# Side-chain swaps in a nanobody against an archaeal PLD domain protein

The target is a PLD phosphodiesterase domain-containing protein from Candidatus Woesearchaeota archaeon.

Target sequence: MIPSCNLCPEDGCIDILQNKISEAENSVYFATYSFTHPKIANELIIKNSSGMKVKGIIEKGSKYSQFQTLKSNGLDVIEDSSKTILHHKFFVIDERIVITGSFNPTRNGDTRNDENFLVLYDEEVAVTYLNYFKSLFG

Starting nanobody, numbered sequentially rather than by an antibody scheme: QVQLVESGGGLVQAGGSLRLSCAASGSISKIYFSGWYRQAPGKQRELVAAIRDNGKIYYADSVKGRFTLSRDNAKNTVYLQMNSLKPEDTAVYYCNVTTEEFYWGQGTQVTVSS

Predicted structure:
């Protein structure tokens, strides 16, 4: 698979991210600084409801954060309260796909901010990101 | 800004059918998600069926093959056709429509007697 480059808002980054999550067959792991977009939250809820392994870390707890929505629907998510700010924006899908870049799943990231992310189809990179995720998640 | 009205619940014998409707009104922006949750007494609310803005539909394993979700965009209404009902389908069913926010209906009771 050839890596894809996505430039926001021009490419419709929320829809691209939603589509990649919807195609997940085994697992979704994510770490984001901010997470407010309900479309991505809904997709994760669907995947979790189907019995898929979905785990995540969200740093910024605002009133618009989807953290409580995800938690109340039974998703295995935590807020990072460590001294250092979690500024990551990545997803690891099926332990072989990595989505990473500047794009938080937020309306601003989708429509107002100039953002980018890559979709990498590389198991070795995915294992690296997943091991790192696990060190933060506990 | 969005009001949801559910209808179609009631008491039915096992093996029977019901059709739930959820009509959305108010200031309706882009709808990302429409669907149904249910909550039985003493249990967590669970997602039953959902339709995405791209038309793809999710069904919970417990209802797959028995329930059919459909949408009438002209009426801003989503329907849940529930066939071959079982006592374990007994719950309050809540319509959910998600735009910029999550909106919920008041709930409609479905009771399936054995």
């Amino acid at each position: 698979m050839i890596p894809s480059c996505n430039l926001c808002p021009e490419d419709g980054c929320i829809d691209i991210l939603q589509n990649k999550i919807s195609e997940a067959e085994n697992s979704v792991y994510f770490a984001t600084y901010s997470f407010t977009h309900p479309k991505i939250a809904n997709e994760l809820i669907i995947k979790n409801s189907s019995g898929m392994k979905v785990k995540g870390i969200i740093e910024k707890g605002s009133k618009y954060s989807q953290f409580q929505t995800l938690k109340s629907n039974g998703l295995d998510v935590i807020e990072d309260s460590s001294k250092t700010i979690l500024h990551h924006k990545f997803f690891v899908i099926d332990e072989r796909i990595v989505i990473t870049g500047s794009f938080n799943p937020t309306r601003n990231g989708d429509t107002r901010n100039d953002e980018n992310f890559l979709v990498l189809y590389d198991e070795e990179v995915a294992v690296t990101y997943l091991n790192y995720f696990k060190s933060l998640f506990g | 800004q969005v009001q949801l009205v559910e209808s179609g619940g009631g008491l039915v014998q096992a093996g029977g059918s019901l059709r739930l409707s959820c009509a959305a009104s108010g200031s309706i922006s882009k709808i990302y998600f429409s669907g149904w949750y249910r909550q039985a007494p003493g249990k967590q609310r669970e997602l039953v069926a959902a339709i995405r803005d791209n038309g793809k539909i999710y069904y919970a394993d417990s209802v797959k093959g028995r329930f059919t979700l459909s949408r009438d965009n002209a009426k801003n209404t989503v329907y849940l056709q529930m066939n071959s009902l079982k006592p374990e389908d007994t719950a309050v069913y809540y319509c959910n429509v998600t735009t910029e926010e999550f909106y919920w209906g008041q709930g409609t009771q479905v009771t399936v007697s054995s």

All structures and outcomes described here are computed predictions, not laboratory measurements.

Round 1. Lys30Arg, in the nanobody's CDR1, leaves computed binding about where it was. The lysine sits near the target's Lys39, one positive charge beside another, and arginine keeps that pairing. Elsewhere, the binder's Thr98 loses its hydrogen bond to target Asn42. The starting sequence remains the working design.

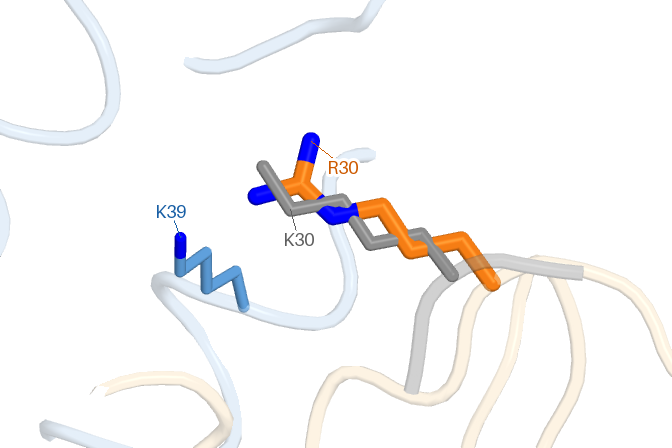
Lys30Arg beside target Lys39, with the old side chain in gray, the new one in orange and the target's residues in blue. The close-ups each come from a single predicted structure, whose polar contacts are dashed; some don't hold up in repeat predictions, and the text doesn't count them.

Round 2. Glu100Asp, in CDR3, scores level with the working design. Glutamate lies against the target's Arg107 and forms a salt bridge with it. The shorter aspartate gives up both interactions and hydrogen-bonds to Arg107 through its own backbone, which suggests the salt bridge is replaceable. The swap is not kept.

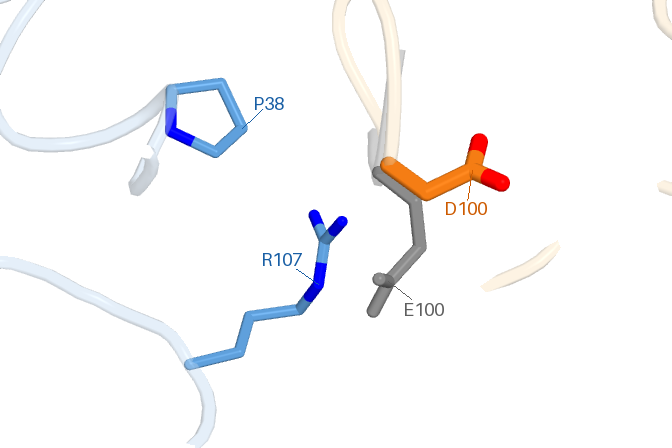
Glu100Asp with target Pro38 and Arg107.

Round 3. With Thr98Val in CDR3, computed binding goes up. Threonine rests against target Pro38 and Asn42 and hydrogen-bonds to the latter. Valine, similar in shape but with a methyl replacing the hydroxyl, keeps only the packing. Around it, the binder's Phe33 now reaches target Glu43 and its Phe102 reaches target Ile45, while its Tyr32 leaves Pro38. A nonpolar fit against this helix seems to be worth more than the hydrogen bond. Val98 joins the working design.

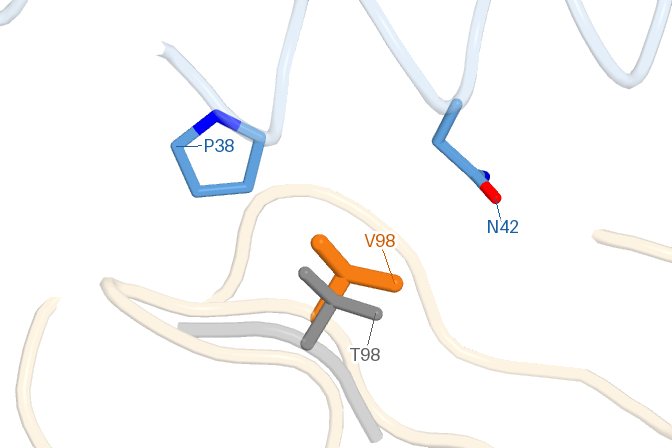
Thr98Val with target Pro38 and Asn42.

Round 4. Glu100Gln makes no appreciable difference in silico. In the current model, glutamate meets target Arg107 through packing, a salt bridge and a backbone hydrogen bond. Neutral glutamine retains the backbone bond and trades the rest for a side-chain hydrogen bond. The negative charge appears optional, and Glu100 stays.

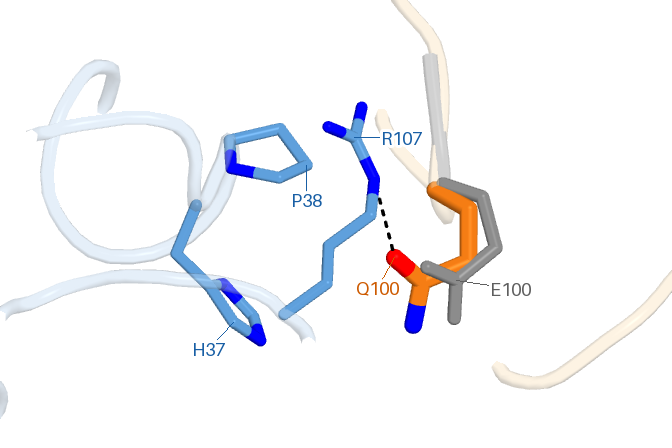
Glu100Gln with target His37, Pro38 and Arg107.

Round 5. Thr99Ala, in CDR3, is predicted to stabilize the complex. Both the old and new residues merely graze target Pro38, so their own contacts do not explain the gain. The binder's Phe102 picks up target Ala41, while its Arg52 comes away from target Ile46 and its Glu100 loses the salt bridge to target Arg107. Perhaps the smaller side chain lets the loop settle differently. Ala99 is carried forward alongside Val98.

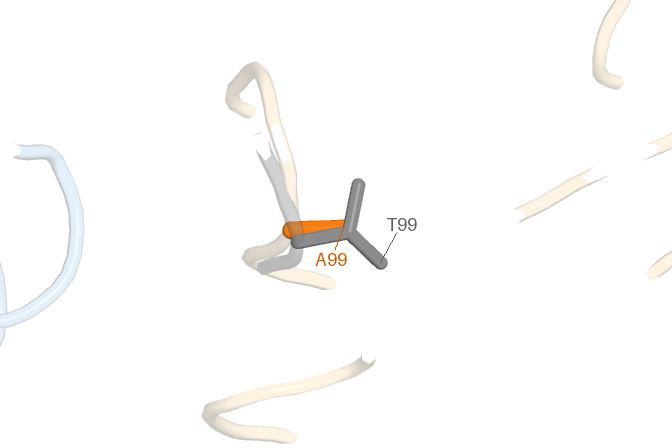
Thr99Ala, with no target residue near enough to draw.

Round 6. Glu100Asp, now in the company of Val98 and Ala99, scores neither above nor below the working design. By this point glutamate holds target Arg107 only through a backbone hydrogen bond, and aspartate does the same. Side-chain length probably matters little to such a bond. The working design is unchanged.

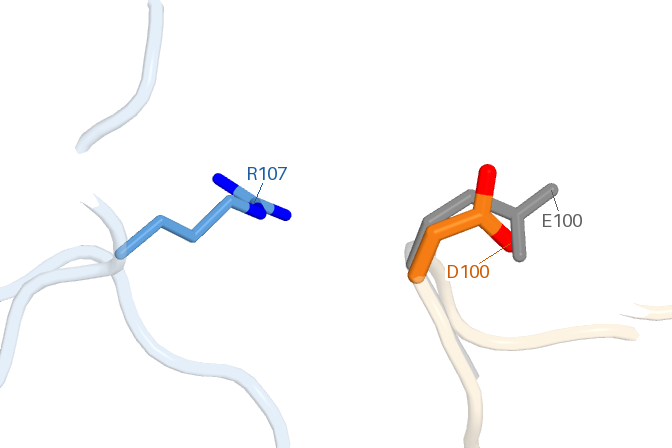
Glu100Asp beside target Arg107.

Round 7. Computed binding holds steady with Tyr58Phe, in CDR2. The tyrosine ring lies across target Ile46, Ser49 and Ser50, and its hydroxyl bonds to the backbone of Ser49. Phenylalanine covers the same residues without that bond, so the hydroxyl seems to add little. Tyr58 is retained.

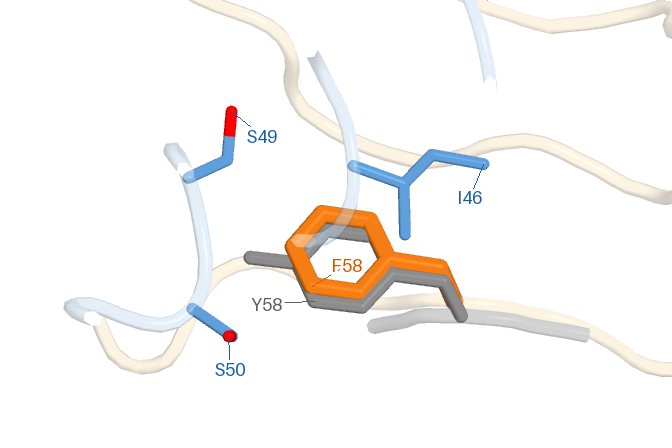
Tyr58Phe with target Ile46, Ser49 and Ser50.

Round 8. Ser34Met, in CDR1, performs on a par with the working design in silico. Neither the small polar serine nor the longer, greasier methionine makes lasting contact with the target. The neighboring binder residue Phe33 loses touch with target Glu43 at no evident cost. The swap is set aside.

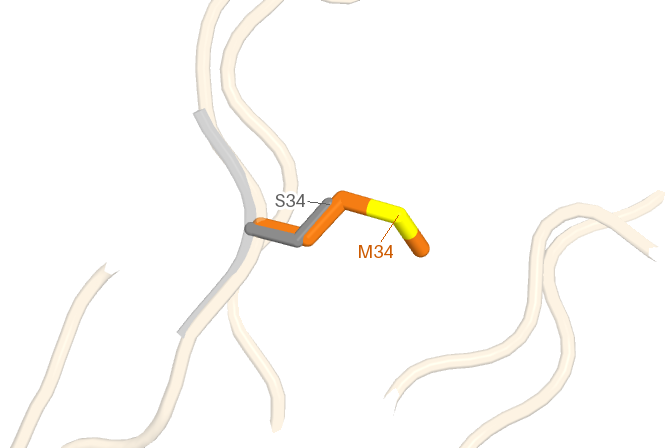
Ser34Met, with no target residue within drawing range.

Round 9. With Asp53Leu in CDR2, computed binding goes down sharply. Aspartate forms a salt bridge with target Lys39, whereas leucine has no charge to offer and finds no stable partner. A new hydrogen bond from the binder's framework residue Gln44 to the backbone of target Ser72 does not make up the difference. The lost charge pair is the likely cause, and Asp53 stays.

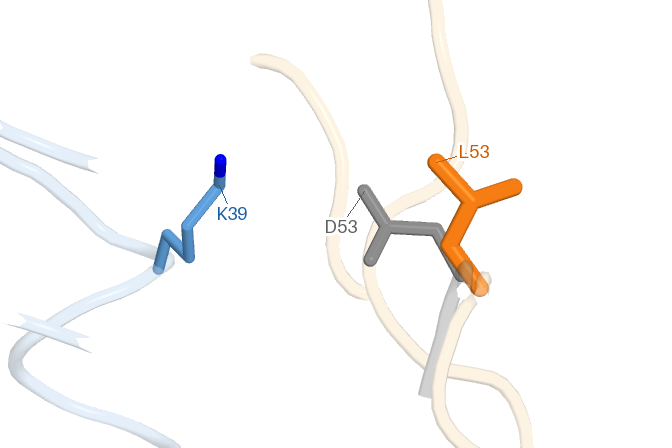
Asp53Leu beside target Lys39.

Round 10. Arg52Ser, also in CDR2, underperforms in silico. The long, positive arginine makes a salt bridge to target Glu43, while serine makes no consistent contact. The binder's Tyr58 also loses its packing and hydrogen bond with target Ser49, and its Glu100 loses the backbone bond to target Arg107. The cost may reflect both the missing salt bridge and this wider loosening. Arg52 is kept.

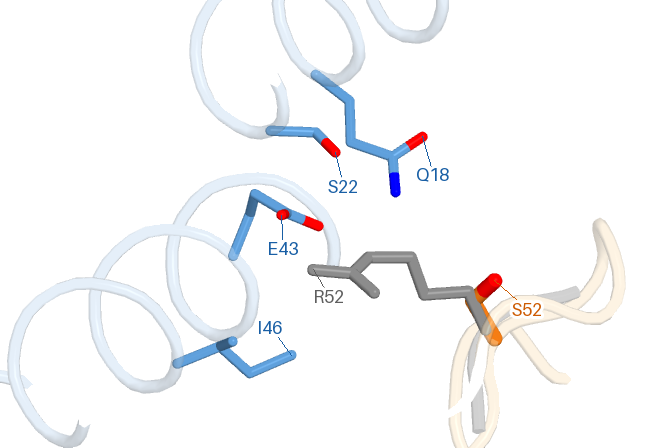
Arg52Ser with target Gln18, Ser22, Glu43 and Ile46.

Round 11. Tyr58Ser has essentially no effect on predicted binding. The ring's contacts with target Ile46, Ser49 and Ser50 dwindle to a light brush against Ile46. Meanwhile the binder's framework engages: Tyr37 and Leu47 meet target Ile45, and Gln44 hydrogen-bonds to the backbone of target Lys71. Either these contacts compensate or the ring contributes little to begin with. The working design keeps its tyrosine.

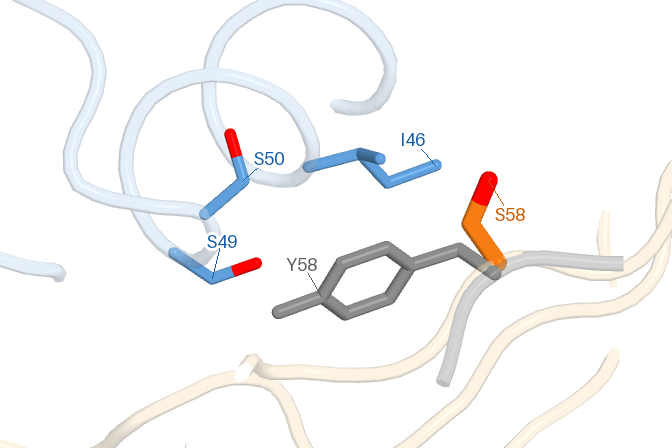
Tyr58Ser with target Ile46, Ser49 and Ser50.

Round 12. Asn96Lys, at the base of CDR3, is predicted to destabilize the complex considerably. Asparagine has no persistent contact with the target, but lysine reaches out to hydrogen-bond with target Asn42, and the nanobody changes position. Its Phe33 slips off target Lys39 and Glu43, and its Tyr58 off target Ile46, although its Tyr32 regains target Pro38 and its Glu100 regains the salt bridge to target Arg107. The long, charged side chain plausibly pushes the binder out of a better fit. The swap is dropped.

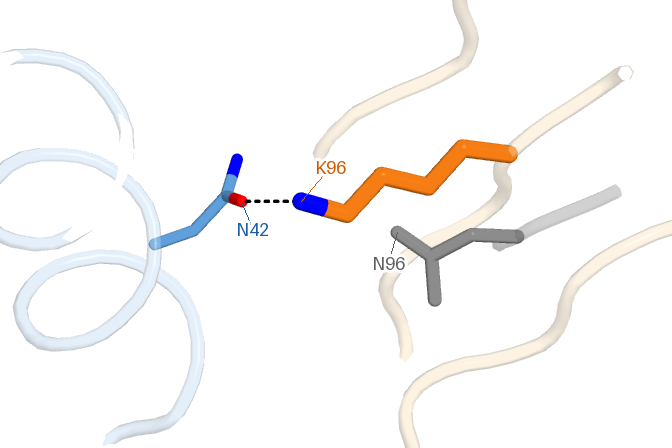
Asn96Lys beside target Asn42.

Round 13. Tyr32Val, in CDR1, scores far below the working design. Tyrosine leans on target His37 and Lys39. With valine, the placement of the nanobody becomes too uncertain for its contacts to be read. The broad ring may help seat the binder in a way that a short, branched side chain cannot. Tyr32 remains.

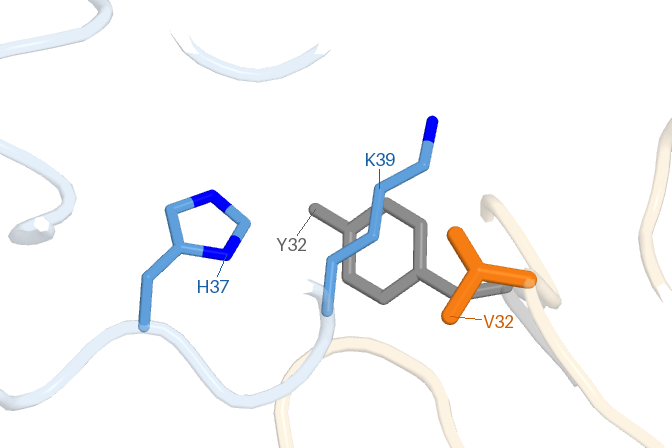
Tyr32Val with target His37 and Lys39.

Round 14. Glu100Tyr leaves computed binding roughly unchanged. Tyrosine preserves the backbone hydrogen bond to target Arg107 and adds packing against that residue, with no clear benefit. Acidic, neutral polar and aromatic side chains all fare alike here, and the working design keeps glutamate.

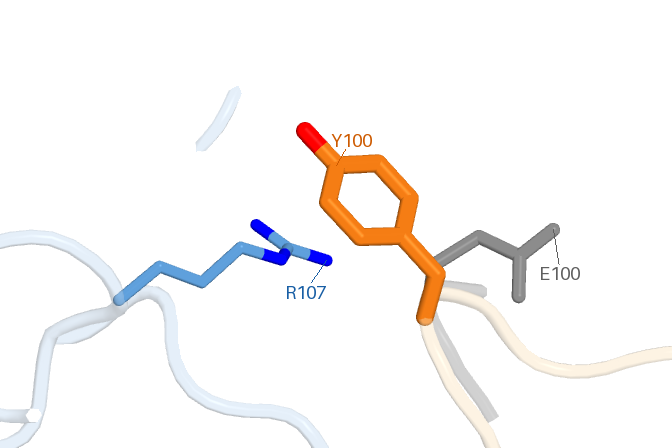
Glu100Tyr beside target Arg107.

Round 15. Val98Ser underperforms by a wide margin in silico. Serine restores a hydrogen bond to target Asn42 but forfeits valine's packing against target Pro38 and Asn42. The binder's Phe102 also withdraws from target Ala41 and Ile45, while its Tyr32 returns to Pro38 and its Glu100 again forms a salt bridge with target Arg107. Taken with the threonine result, this suggests that position 98 rewards nonpolar bulk over hydrogen bonding. Val98 stays.

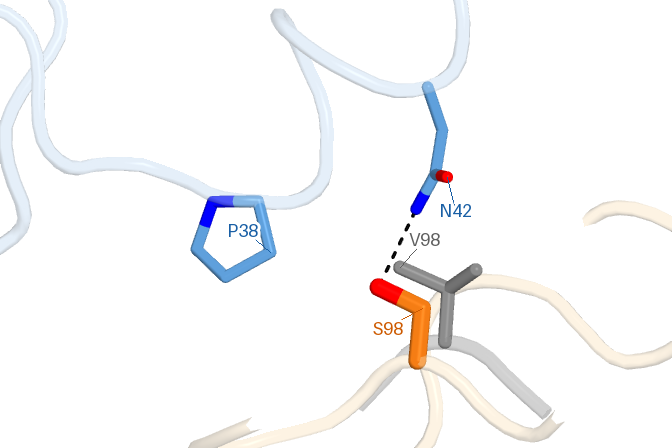
Val98Ser with target Pro38 and Asn42.

Round 16. Asp53Tyr sends computed binding steeply down. The salt bridge to target Lys39 disappears, and the ring finds no lasting contact to replace it. As with leucine, the binder's Gln44 gains a hydrogen bond to the backbone of target Ser72. Such similar results from aliphatic and aromatic replacements point to the missing negative charge. The swap is discarded.

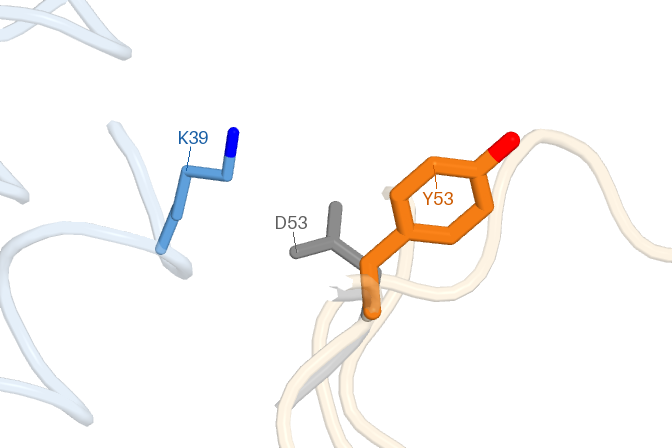
Asp53Tyr beside target Lys39.

Round 17. Phe33Gln, in CDR1, is predicted to destabilize the complex greatly. Phenylalanine spreads over target Lys39, Asn42, Glu43 and Ile46, whereas glutamine offers only a hydrogen bond to Asn42. The binder's Tyr58 also stops packing against target Ser49 and Ser50, though its Tyr37 gains target Ile45. A polar bond to Asn42 again looks like a poor substitute for covering the helix, and Phe33 is retained.

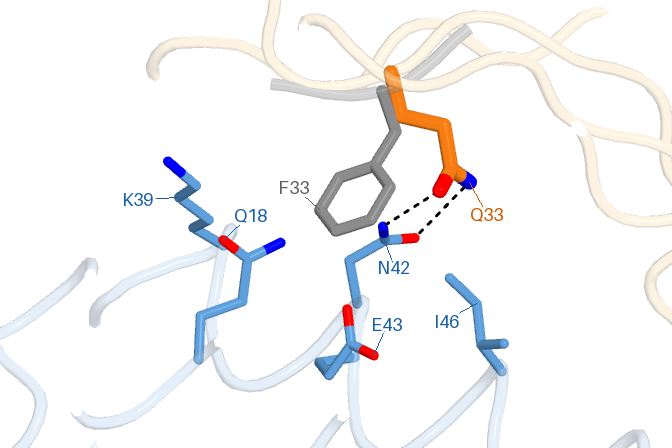
Phe33Gln with target Gln18, Lys39, Asn42, Glu43 and Ile46.

The best design overall is the one from round 5, carrying Thr98Val and Thr99Ala. It scores far above the starting nanobody in silico, and its interface is predicted with moderate confidence.

Final sequence: QVQLVESGGGLVQAGGSLRLSCAASGSISKIYFSGWYRQAPGKQRELVAAIRDNGKIYYADSVKGRFTLSRDNAKNTVYLQMNSLKPEDTAVYYCNVVAEEFYWGQGTQVTVSS

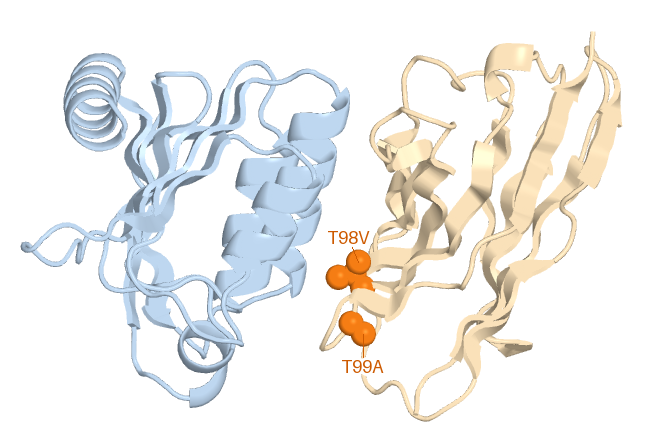
The whole final complex, with the target in pale blue, the binder in pale orange and the side chains that differ from the start as orange spheres.

For this target, the predictions favor a binder that covers the helix running from Pro38 to Ser50 with nonpolar side chains and matches its charges. In CDR1, that means rings: Tyr32 against target His37 and Lys39, and Phe33 along the helix face. In CDR2, it means a positive Arg52 opposite target Glu43 and a negative Asp53 opposite target Lys39. In CDR3, the models prefer nonpolar Val98 against target Pro38 and Asn42, followed by a small Ala99. The binder's Leu47 and Phe102 supply further hydrophobic contact, though neither is tested by a swap.

Binder positions 30, 34, 58 and 100 tolerate the replacements tried, without gaining from them. The changes to avoid, by these predictions, are removing the charge at 52 or 53, giving up the ring at 32 or 33, putting a long, charged lysine at 96, and trading packing at 33 or 98 for a hydrogen bond to the target's Asn42.